Side-chain swaps in an antibody Fv against ribosomal-protein-alanine N-acetyltransferase from Roseobacteraceae

Target sequence: MTADQMAHIHAAAFVQERGWTADEFTQLLGQKFVHPFTTEGGFALTRTLAGESELLTLAVSPLFQRHGIARSLLATWLAAVRSEADVAFLEVAADNHAAIALYQSAGFTRSGLRKAYYARNDATAVDAVLMSHALTRG

Starting Fv, numbered sequentially along each chain: VH: EVKLDETGGGLVQPGRPMKLSCVASGFSIFFDDMNWVRQSPEKGLEWVAQIHGQGGRAETYYSDSVKGRFTISRDDSKSSVYLQMNNLRAEDMGIYYCTSDRAFRFYWGQGTLVTVSA VL: DVVMTQTPLSLPVSLGDQASISCRSSQSVDDWDGNSYLHWYLQKPGQSPKLLIYKASNRYSGVPDRFSGSGSGTDFTLKISRVEAEDLGVYFCSQSRNYPYTFGGGTKLEIK

Computed backbone of the complex, before any changes:
Amino acid sequence: MTADQMAHIHAAAFVQERGWTADEFTQLLGQKFVHPFTTEGGFALTRTLAGESELLTLAVSPLFQRHGIARSLLATWLAAVRSEADVAFLEVAADNHAAIALYQSAGFTRSGLRKAYYARNDATAVDAVLMSHALTRG
Amino acid sequence: EVKLDETGGGLVQPGRPMKLSCVASGFSIFFDDMNWVRQSPEKGLEWVAQIHGQGGRAETYYSDSVKGRFTISRDDSKSSVYLQMNNLRAEDMGIYYCTSDRAFRFYWGQGTLVTVSA
Amino acid sequence: DVVMTQTPLSLPVSLGDQASISCRSSQSVDDWDGNSYLHWYLQKPGQSPKLLIYKASNRYSGVPDRFSGSGSGTDFTLKISRVEAEDLGVYFCSQSRNYPYTFGGGTKLEIK
């Protein structure tokens, strides 16, 4: 999956937020601790450092609207980092109830809040919810 | 290795400008809220300014003591954060730290000394 | 502004002692989500502050389990169960609930 494809999928998946550009994805993919997980129609971008792993974004094309893709990407990420990290975490818009439910079903729990964090193109900013998942390192 | 390196400090006369830089190595600051925090013997640790990560449209926030004189900015393509300090005063002197906020996990640089002297 | 008050200002200990440091805020640093946005740092001589505890009670990765944080609202405590030489330095609390973020005045942990 190319940076252009990631930018296209991201923009289509996050219509209420600024889509990240192909140049931004190229720069992120060049970072040492950033790891993509990809499948047809979707990707997860993660960062693992200092014994912690963060989901930076999870995007699935609307054309591949199967919740199994997002869950599969989460499962692949968590399996890959379980031996390297003590905790997995993410931040998600408070109004993204479907994503929050998905993360809860994957074992994440709410662990923090940032008020008015996510910009909206034509509306008031939305809170960010921090969610965490404890991991067992081997 | 992960680190934040501040540069640009030094001796400056009151009323003059100075620009600080902070470069991140070993990690992306694209998603992090970045701060400047200063430390002096008289005032201790004092938060100066913040710029949000890309999720927050890089909105900026300032302490009242620096509002209107200081400007925080970022260039994520260079993994860098800047603090433009105008009209420096004696009370602005101290060690300036760059910090990154990764989900309330605050990471600090080593600091750069700013001395304001006539 | 939220004023952060630490006690004691100086805490002389012997190695192996328990140590307890108090931080009080002038207003609640809790949010409606039930979390306390109160953090603890250690600054060793000649170094920058290093994060120990975030959101009152969460140990940062790599911080020994002899460090524990507790409290909510306006009253917070950092405890060290058995002080080691590497724990000496100045401890700071901070809050990130309200702008401006504010810090306590510090507590120096030192050998008797």
């Amino acid at each position: 999956m190319t940076a252009d494809q990631m930018a296209h999928i991201h923009a289509a998946a996050f219509v209420q937020e600024r889509g990240w550009t192909a140049d931004e994805f190229t720069q992120l993919l060049g970072q040492k601790f950033v790891h993509p997980f990809t499948t047809e129609g979707g990707f997860a971008l993660t960062r693992t450092l200092a014994g912690e792993s963060e989901l930076l974004t999870l995007a699935v094309s609307p054309l591949f609207q199967r919740h199994g893709i997002a869950r599969s990407l989460l499962a692949t990420w968590l399996a890959a980092v379980r031996s390297e990290a003590d905790v997995a975490f993410l931040e998600v818009a408070a109004d993204n109830h479907a994503a929050i439910a998905l993360y809860q079903s994957a074992g994440f729990t709410r662990s923090g809040l940032r008020k008015a964090y996510y910009a909206r193109n034509d509306a008031t900013a939305v809170d960010a919810v921090l969610m965490s998942h404890a991991l067992t390192r081997g | 290795e992960v680190k934040l390196d501040e540069t640009g400090g030094g001796l400056v006369q009151p009323g003059r400008p100075m620009k600080l830089s902070c470069v991140a190595s070993g990690f992306s600051i694209f998603f992090d809220d970045m701060n400047w925090v200063r430390q002096s013997p008289e005032k201790g640790l004092e938060w100066v300014a913040q710029i949000h990560g890309q999720g927050g449209r890089a909105e900026t926030y300032y302490s009242d003591s620096v509002k209107g004189r200081f400007t925080i900015s970022r260039d994520d393509s260079k993994s860098s954060v800047y603090l433009q300090m105008n009209n420096l005063r004696a009370e602005d002197m101290g060690i300036y730290y760059c910090t990154s906020d990764r989900a309330f996990r605050f990471y600090w640089g080593q600091g750069t000394l700013v001395t304001v002297s006539a | 502004d939220v004023v952060m008050t630490q006690t004691p200002l100086s805490l002389p200990v012997s190695l192996g002692d328990q140590a307890s440091i108090s931080c009080r805020s002038s207003q609640s640093v809790d949010d409606w989500d039930g979390n306390s946005y109160l953090h603890w740092y250690l600054q060793k001589p000649g170094q920058s502050p290093k994060l120990l505890i975030y959101k009152a009670s969460n140990r940062y990765s790599g911080v020994p389990d002899r460090f524990s944080g507790s409290g909510s609202g306006t009253d917070f405590t950092l405890k060290i169960s058995r002080v080691e030489a590497e724990d000496l330095g100045v401890y700071f609390c901070s809050q990130s609930r309200n702008y401006p973020y504010t810090f306590g005045g510090g507590t120096k942990l030192e050998i008797k």

All structures and binding effects here were computed, so experiments might show something different.

1. VH F104→E. In CDR-H3, F104 lay against target R114 and L130. The variant ranked far lower than the starting design. It could not be placed reliably on the target, probably because a carboxylate was a poor substitute for a ring beside L130, even with an arginine nearby.

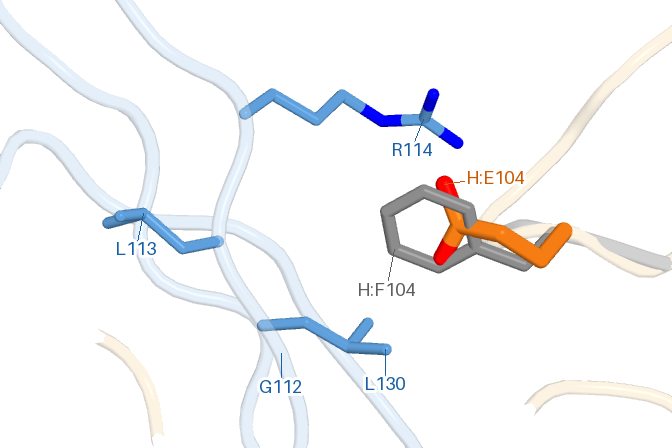
VH F104→E overlaid on the earlier pose near target L113, R114 and L130, with the old side chain gray, the new one orange and target residues blue. In every panel, a dashed line is a polar contact in that particular model; the text goes by what most predictions agree on, which may be fewer bonds.

2. VH F30→L + VL D31→H. VH F30, in CDR-H1, rested on target W20, E24 and L28, while VL D31, in CDR-L1, formed a salt bridge with target K115. This was a far poorer predicted binder than the start. Its position on the target was uncertain, and either the lost ring or the lost charge could have been responsible.

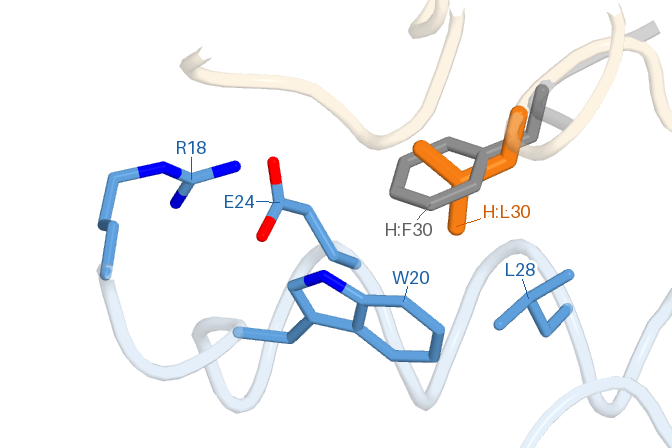
VH F30→L with target R18, W20, E24 and L28.

3. VL R97→F. This CDR-L3 arginine held its positive charge close to target K115. The variant ranked higher and became the current lead. F97 lay against K115, probably replacing repulsion with contact along the lysine's hydrocarbon chain. CDR-L1 also shifted: VL D33 gained a salt bridge to target R110, while VL D31 lost its bridge to K115, and VL W32 and D33 lost contacts with target L113.

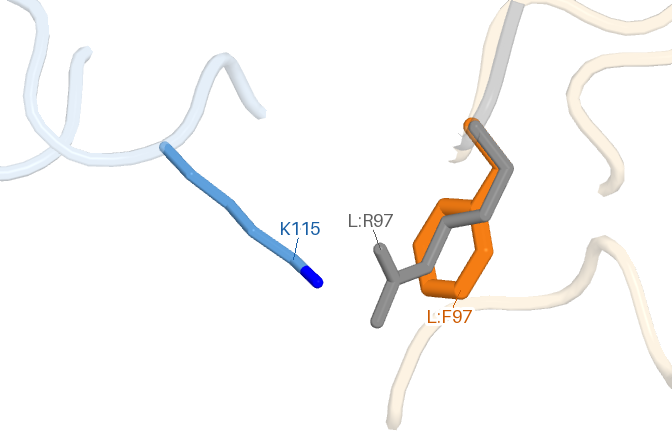
VL R97→F beside target K115.

4. VH F104→L + VH R105→Y. F104 covered target R114 and L130, and its neighbor R105 touched target F89 and formed a salt bridge with E52. The pair gave a poorer predicted binder than the current lead. L104 reached F89 and L130 but not R114, and Y105 met E52 with a hydrogen bond in place of the ion pair. Either loss may have mattered.

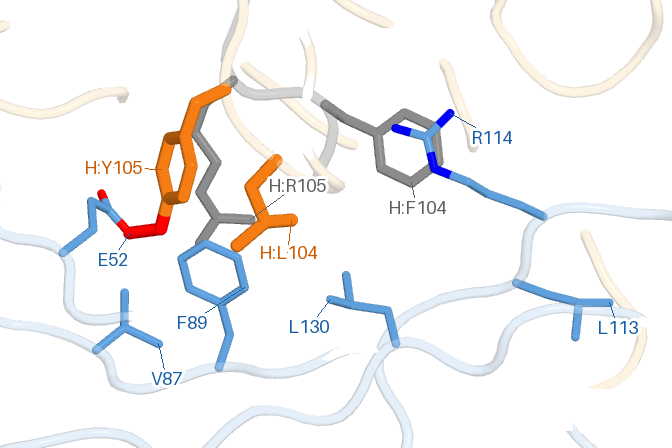
VH F104→L + VH R105→Y among target E52, F89, R114 and L130.

5. VH D33→L. This CDR-H1 aspartate made a salt bridge with target R114 and both touched and hydrogen-bonded to Y117. The result was a better predicted binder, and L33 was carried forward. Leucine nestled against the same two residues, and the backbone of VH G53 gained a hydrogen bond to Y117. Nonpolar contact and that new bond apparently made up for the lost polar pairings.

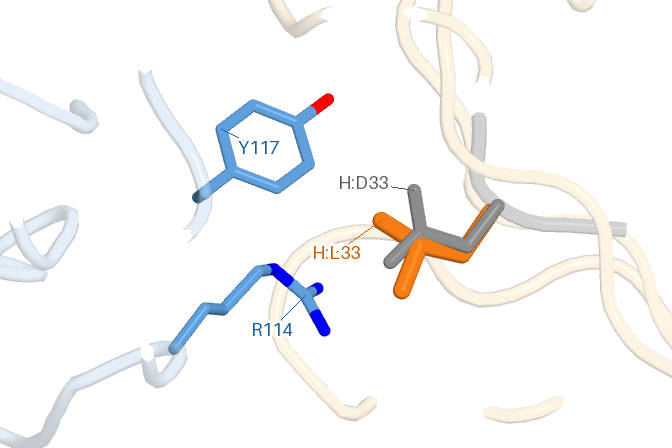
VH D33→L with target R114 and Y117.

6. VL D31→A. In the current lead, D31 only grazed target G112 and L113. The variant ranked lower. Alanine still brushed L113, but the surrounding loop changed partners: VL W32, D33 and N35 gained contacts with target K115, L113 and S111, respectively, and VL D33 lost its salt bridge to R110. The aspartate may have helped position the loop.

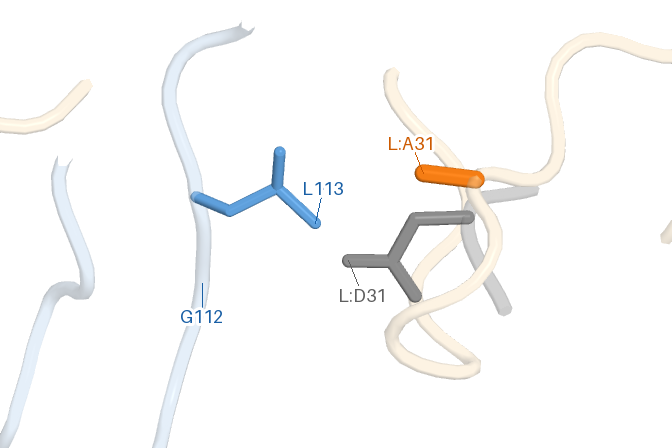
VL D31→A near target G112 and L113.

7. VH G53→F. This CDR-H2 glycine hydrogen-bonded to target Y117 through its backbone. The swap produced a far poorer predicted binder. The bond disappeared and the ring hardly reached target R18, although VH Q54 and R102 gained contacts with target Y118 and R47. The loop probably needed glycine's small size or backbone freedom to approach Y117.

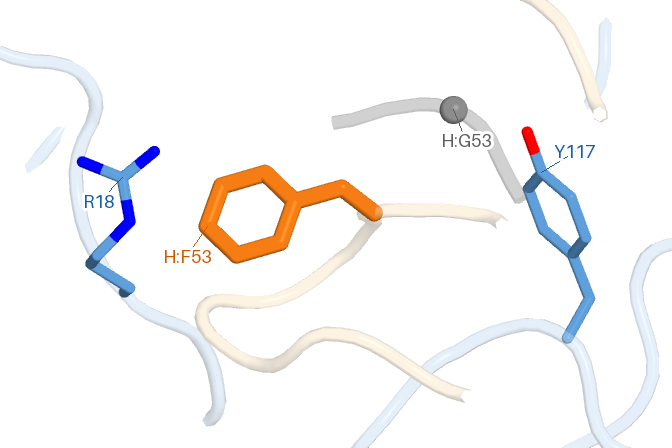
VH G53→F with target R18 and Y117.

8. VH R102→F. From CDR-H3, R102 formed a salt bridge with target E54, hydrogen-bonded to the backbone of R47, L49 and E52, and touched L49 and F89, though its charge sat near R47. The variant ranked far below the current lead. Phenylalanine managed only contact with R47. Relief from the like charge apparently could not repay the loss of a polar network that a ring cannot form.

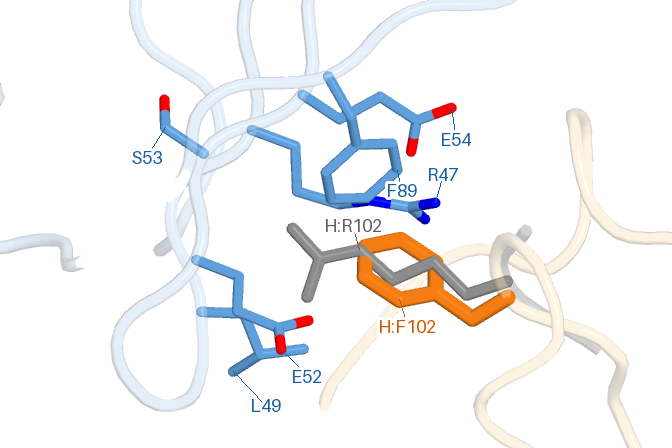
VH R102→F among target R47, L49, E52, E54 and F89.

9. VH G26→I. At the start of CDR-H1, G26 made only glancing contact with target F33. The ranking was essentially unchanged, and glycine was kept. Isoleucine did settle against F33, but this extra nonpolar contact seemed to add little.

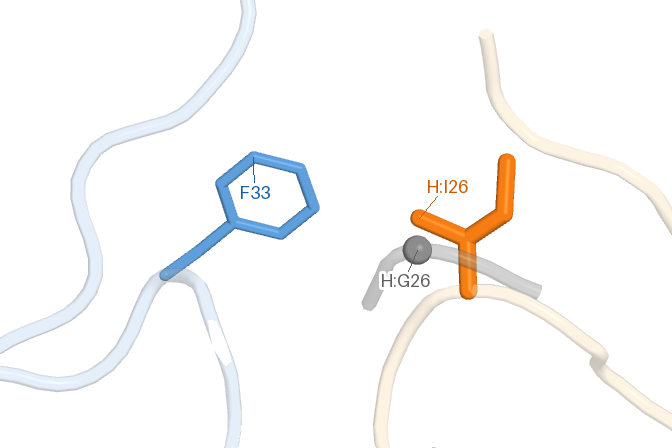
VH G26→I beside target F33.

10. VH R105→K + VL D33→N. VH R105 paired with target E52 and leaned on F89, while VL D33 paired with target R110. Together the swaps made a poorer predicted binder. K105 kept the E52 salt bridge but lost F89, and neutral N33 scarcely met R110. Either loss could explain the drop, which came despite a new backbone hydrogen bond from VH G55 to target W20.

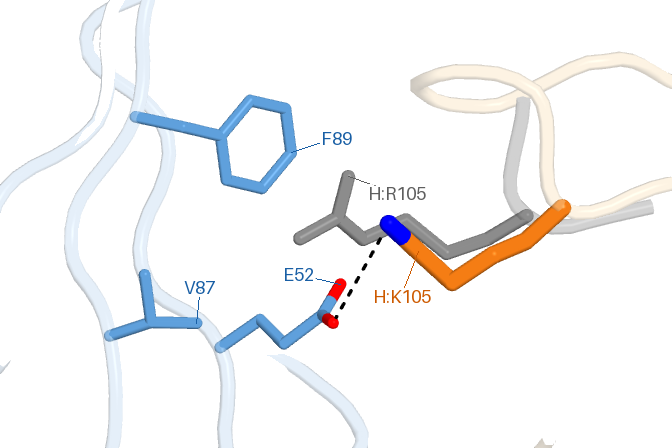
VH R105→K with target E52, V87 and F89.

11. VH F31→N + VL N35→F. VH F31, in CDR-H1, sat among target W20, L28 and L56, and VL N35, in CDR-L1, touched target G112. This variant ranked higher, so both swaps entered the current lead. N31 retained only W20, whereas F35 spread across the target strand at R110, S111 and G112. That broader contact was a plausible source of the gain, but neither swap was tested alone.

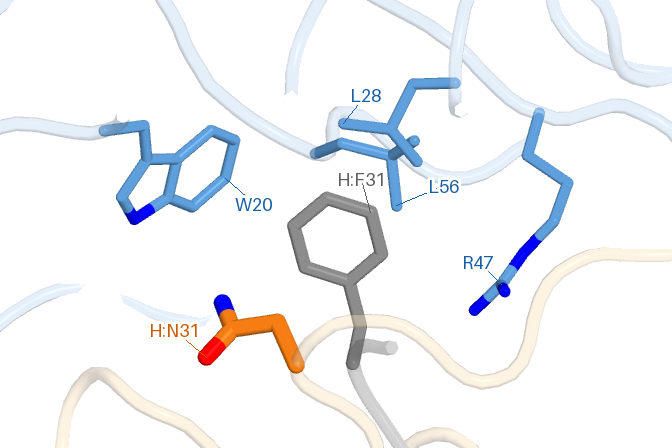
VH F31→N with target W20, L28, R47 and L56.

12. VH F106→L + VL F97→R. VH F106, in CDR-H3, had no lasting target contact, while VL F97 lay against target K115 and hydrogen-bonded to it through the backbone. The variant ranked about level with the current lead and was not kept. L106 also stayed clear of the target. R97 again put like charges together, and the bond from VL N98 to K115 was lost, but VL D31 regained its K115 salt bridge. That bridge and small contact shifts elsewhere may have offset the cost, suggesting that the advantage of F97 depended on its surroundings.

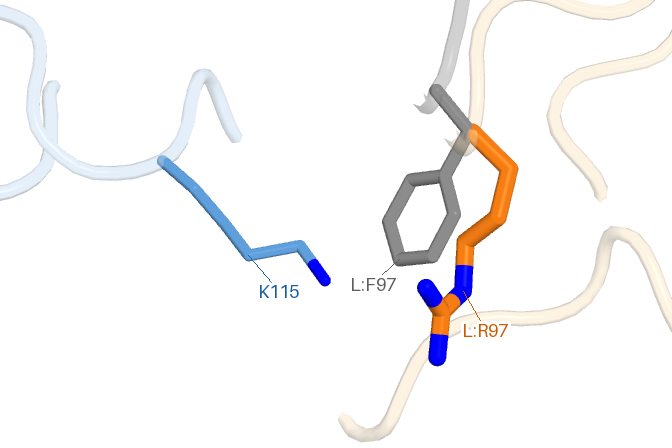
VL F97→R beside target K115.

13. VH G53→V + VH R102→A. G53 supplied the backbone bond to target Y117, and R102 paired with target E54 while touching R47 and F89. The variant was a far poorer predicted binder. No dependable binding arrangement emerged. Both positions had already fared badly with phenylalanine, so either swap might have sufficed.

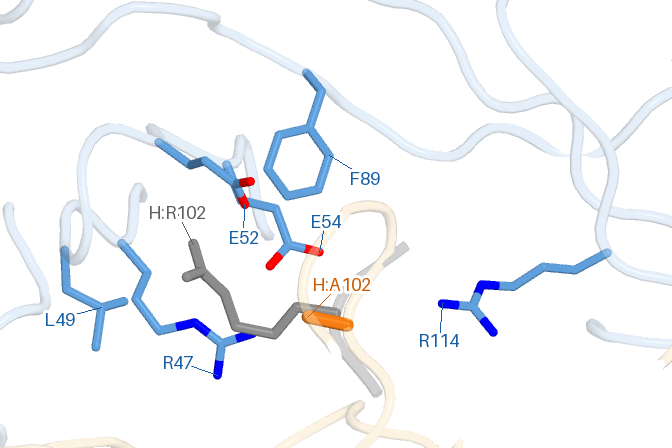
VH R102→A among target R47, E52, E54 and F89.

14. VH L33→D + VH G55→K. L33 rested against target R114 and Y117, and G55, in CDR-H2, shared a backbone hydrogen bond with target A119. The combination ranked higher and became the current lead. D33 recovered its salt bridge to R114 and hydrogen bond to Y117. K55 stretched along target W20 and Y118 and hydrogen-bonded to the backbone of L56, which VH N31 now also bonded to. Since leucine had earlier outranked aspartate at VH 33, the lysine's reach was a likely contributor, though its effect was not isolated.

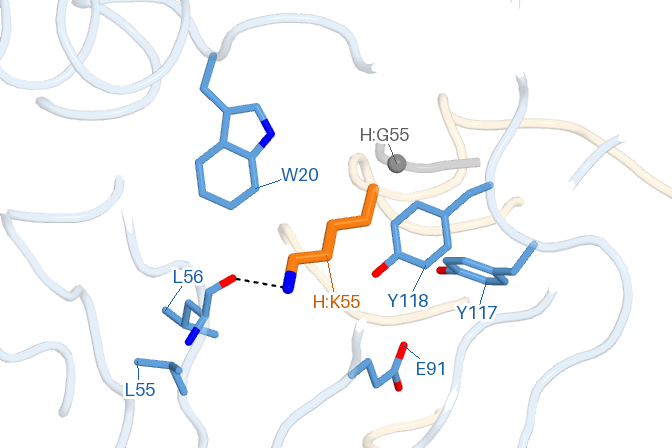
VH G55→K with target W20, L56, Y117 and Y118.

15. VH G53→L. The glycine still held its backbone bond to target Y117. With leucine, the variant ranked far lower. L53 only skimmed Y117, and the neighboring hydrogen bonds from VH Q54 to target R18 and VH K55 to target L56 were lost too. As with phenylalanine, added bulk probably disturbed the seating of CDR-H2.

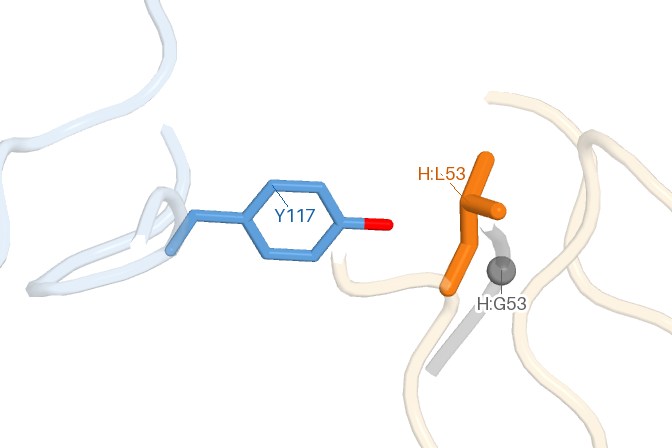
VH G53→L beside target Y117.

The best design overall was variant 14, a far better predicted binder than the start, with a confidently modelled interface. It carried VH F31→N + VH G55→K + VL N35→F + VL R97→F, with VH D33 restored.

Final Fv: VH: EVKLDETGGGLVQPGRPMKLSCVASGFSIFNDDMNWVRQSPEKGLEWVAQIHGQKGRAETYYSDSVKGRFTISRDDSKSSVYLQMNNLRAEDMGIYYCTSDRAFRFYWGQGTLVTVSA VL: DVVMTQTPLSLPVSLGDQASISCRSSQSVDDWDGFSYLHWYLQKPGQSPKLLIYKASNRYSGVPDRFSGSGSGTDFTLKISRVEAEDLGVYFCSQSFNYPYTFGGGTKLEIK

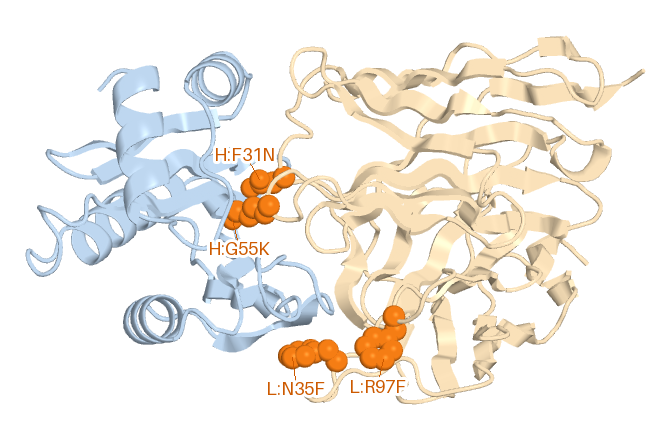
The final complex, with the target pale blue, the binder pale orange and side chains that differ from the start shown as orange spheres.

The predictions favored a CDR-H3 that matched the mixed chemistry of the target's strands: arginine at VH 102 for target E54 and nearby backbone, phenylalanine at VH 104 for R114 and L130, and arginine at VH 105 for E52 and F89. The evidence for VH 105 came only from paired swaps, as did that for keeping the VH F30 ring by target W20 and L28. In CDR-H2 they favored glycine at VH 53, close to target Y117, and, as part of a pair, a long lysine at VH 55 reaching the L56 backbone. VH 33 accepted either aspartate or leucine against target R114 and Y117.

On VL, the favored design placed aromatic rings at 35 and 97, against target R110–G112 and K115, and kept aspartates at 31 and 33, the latter paired with R110. The predictions argued most strongly against bulk at VH 53, loss of the VH 102 arginine and an acid at VH 104, and less consistently against a positive charge at VL 97 facing target K115.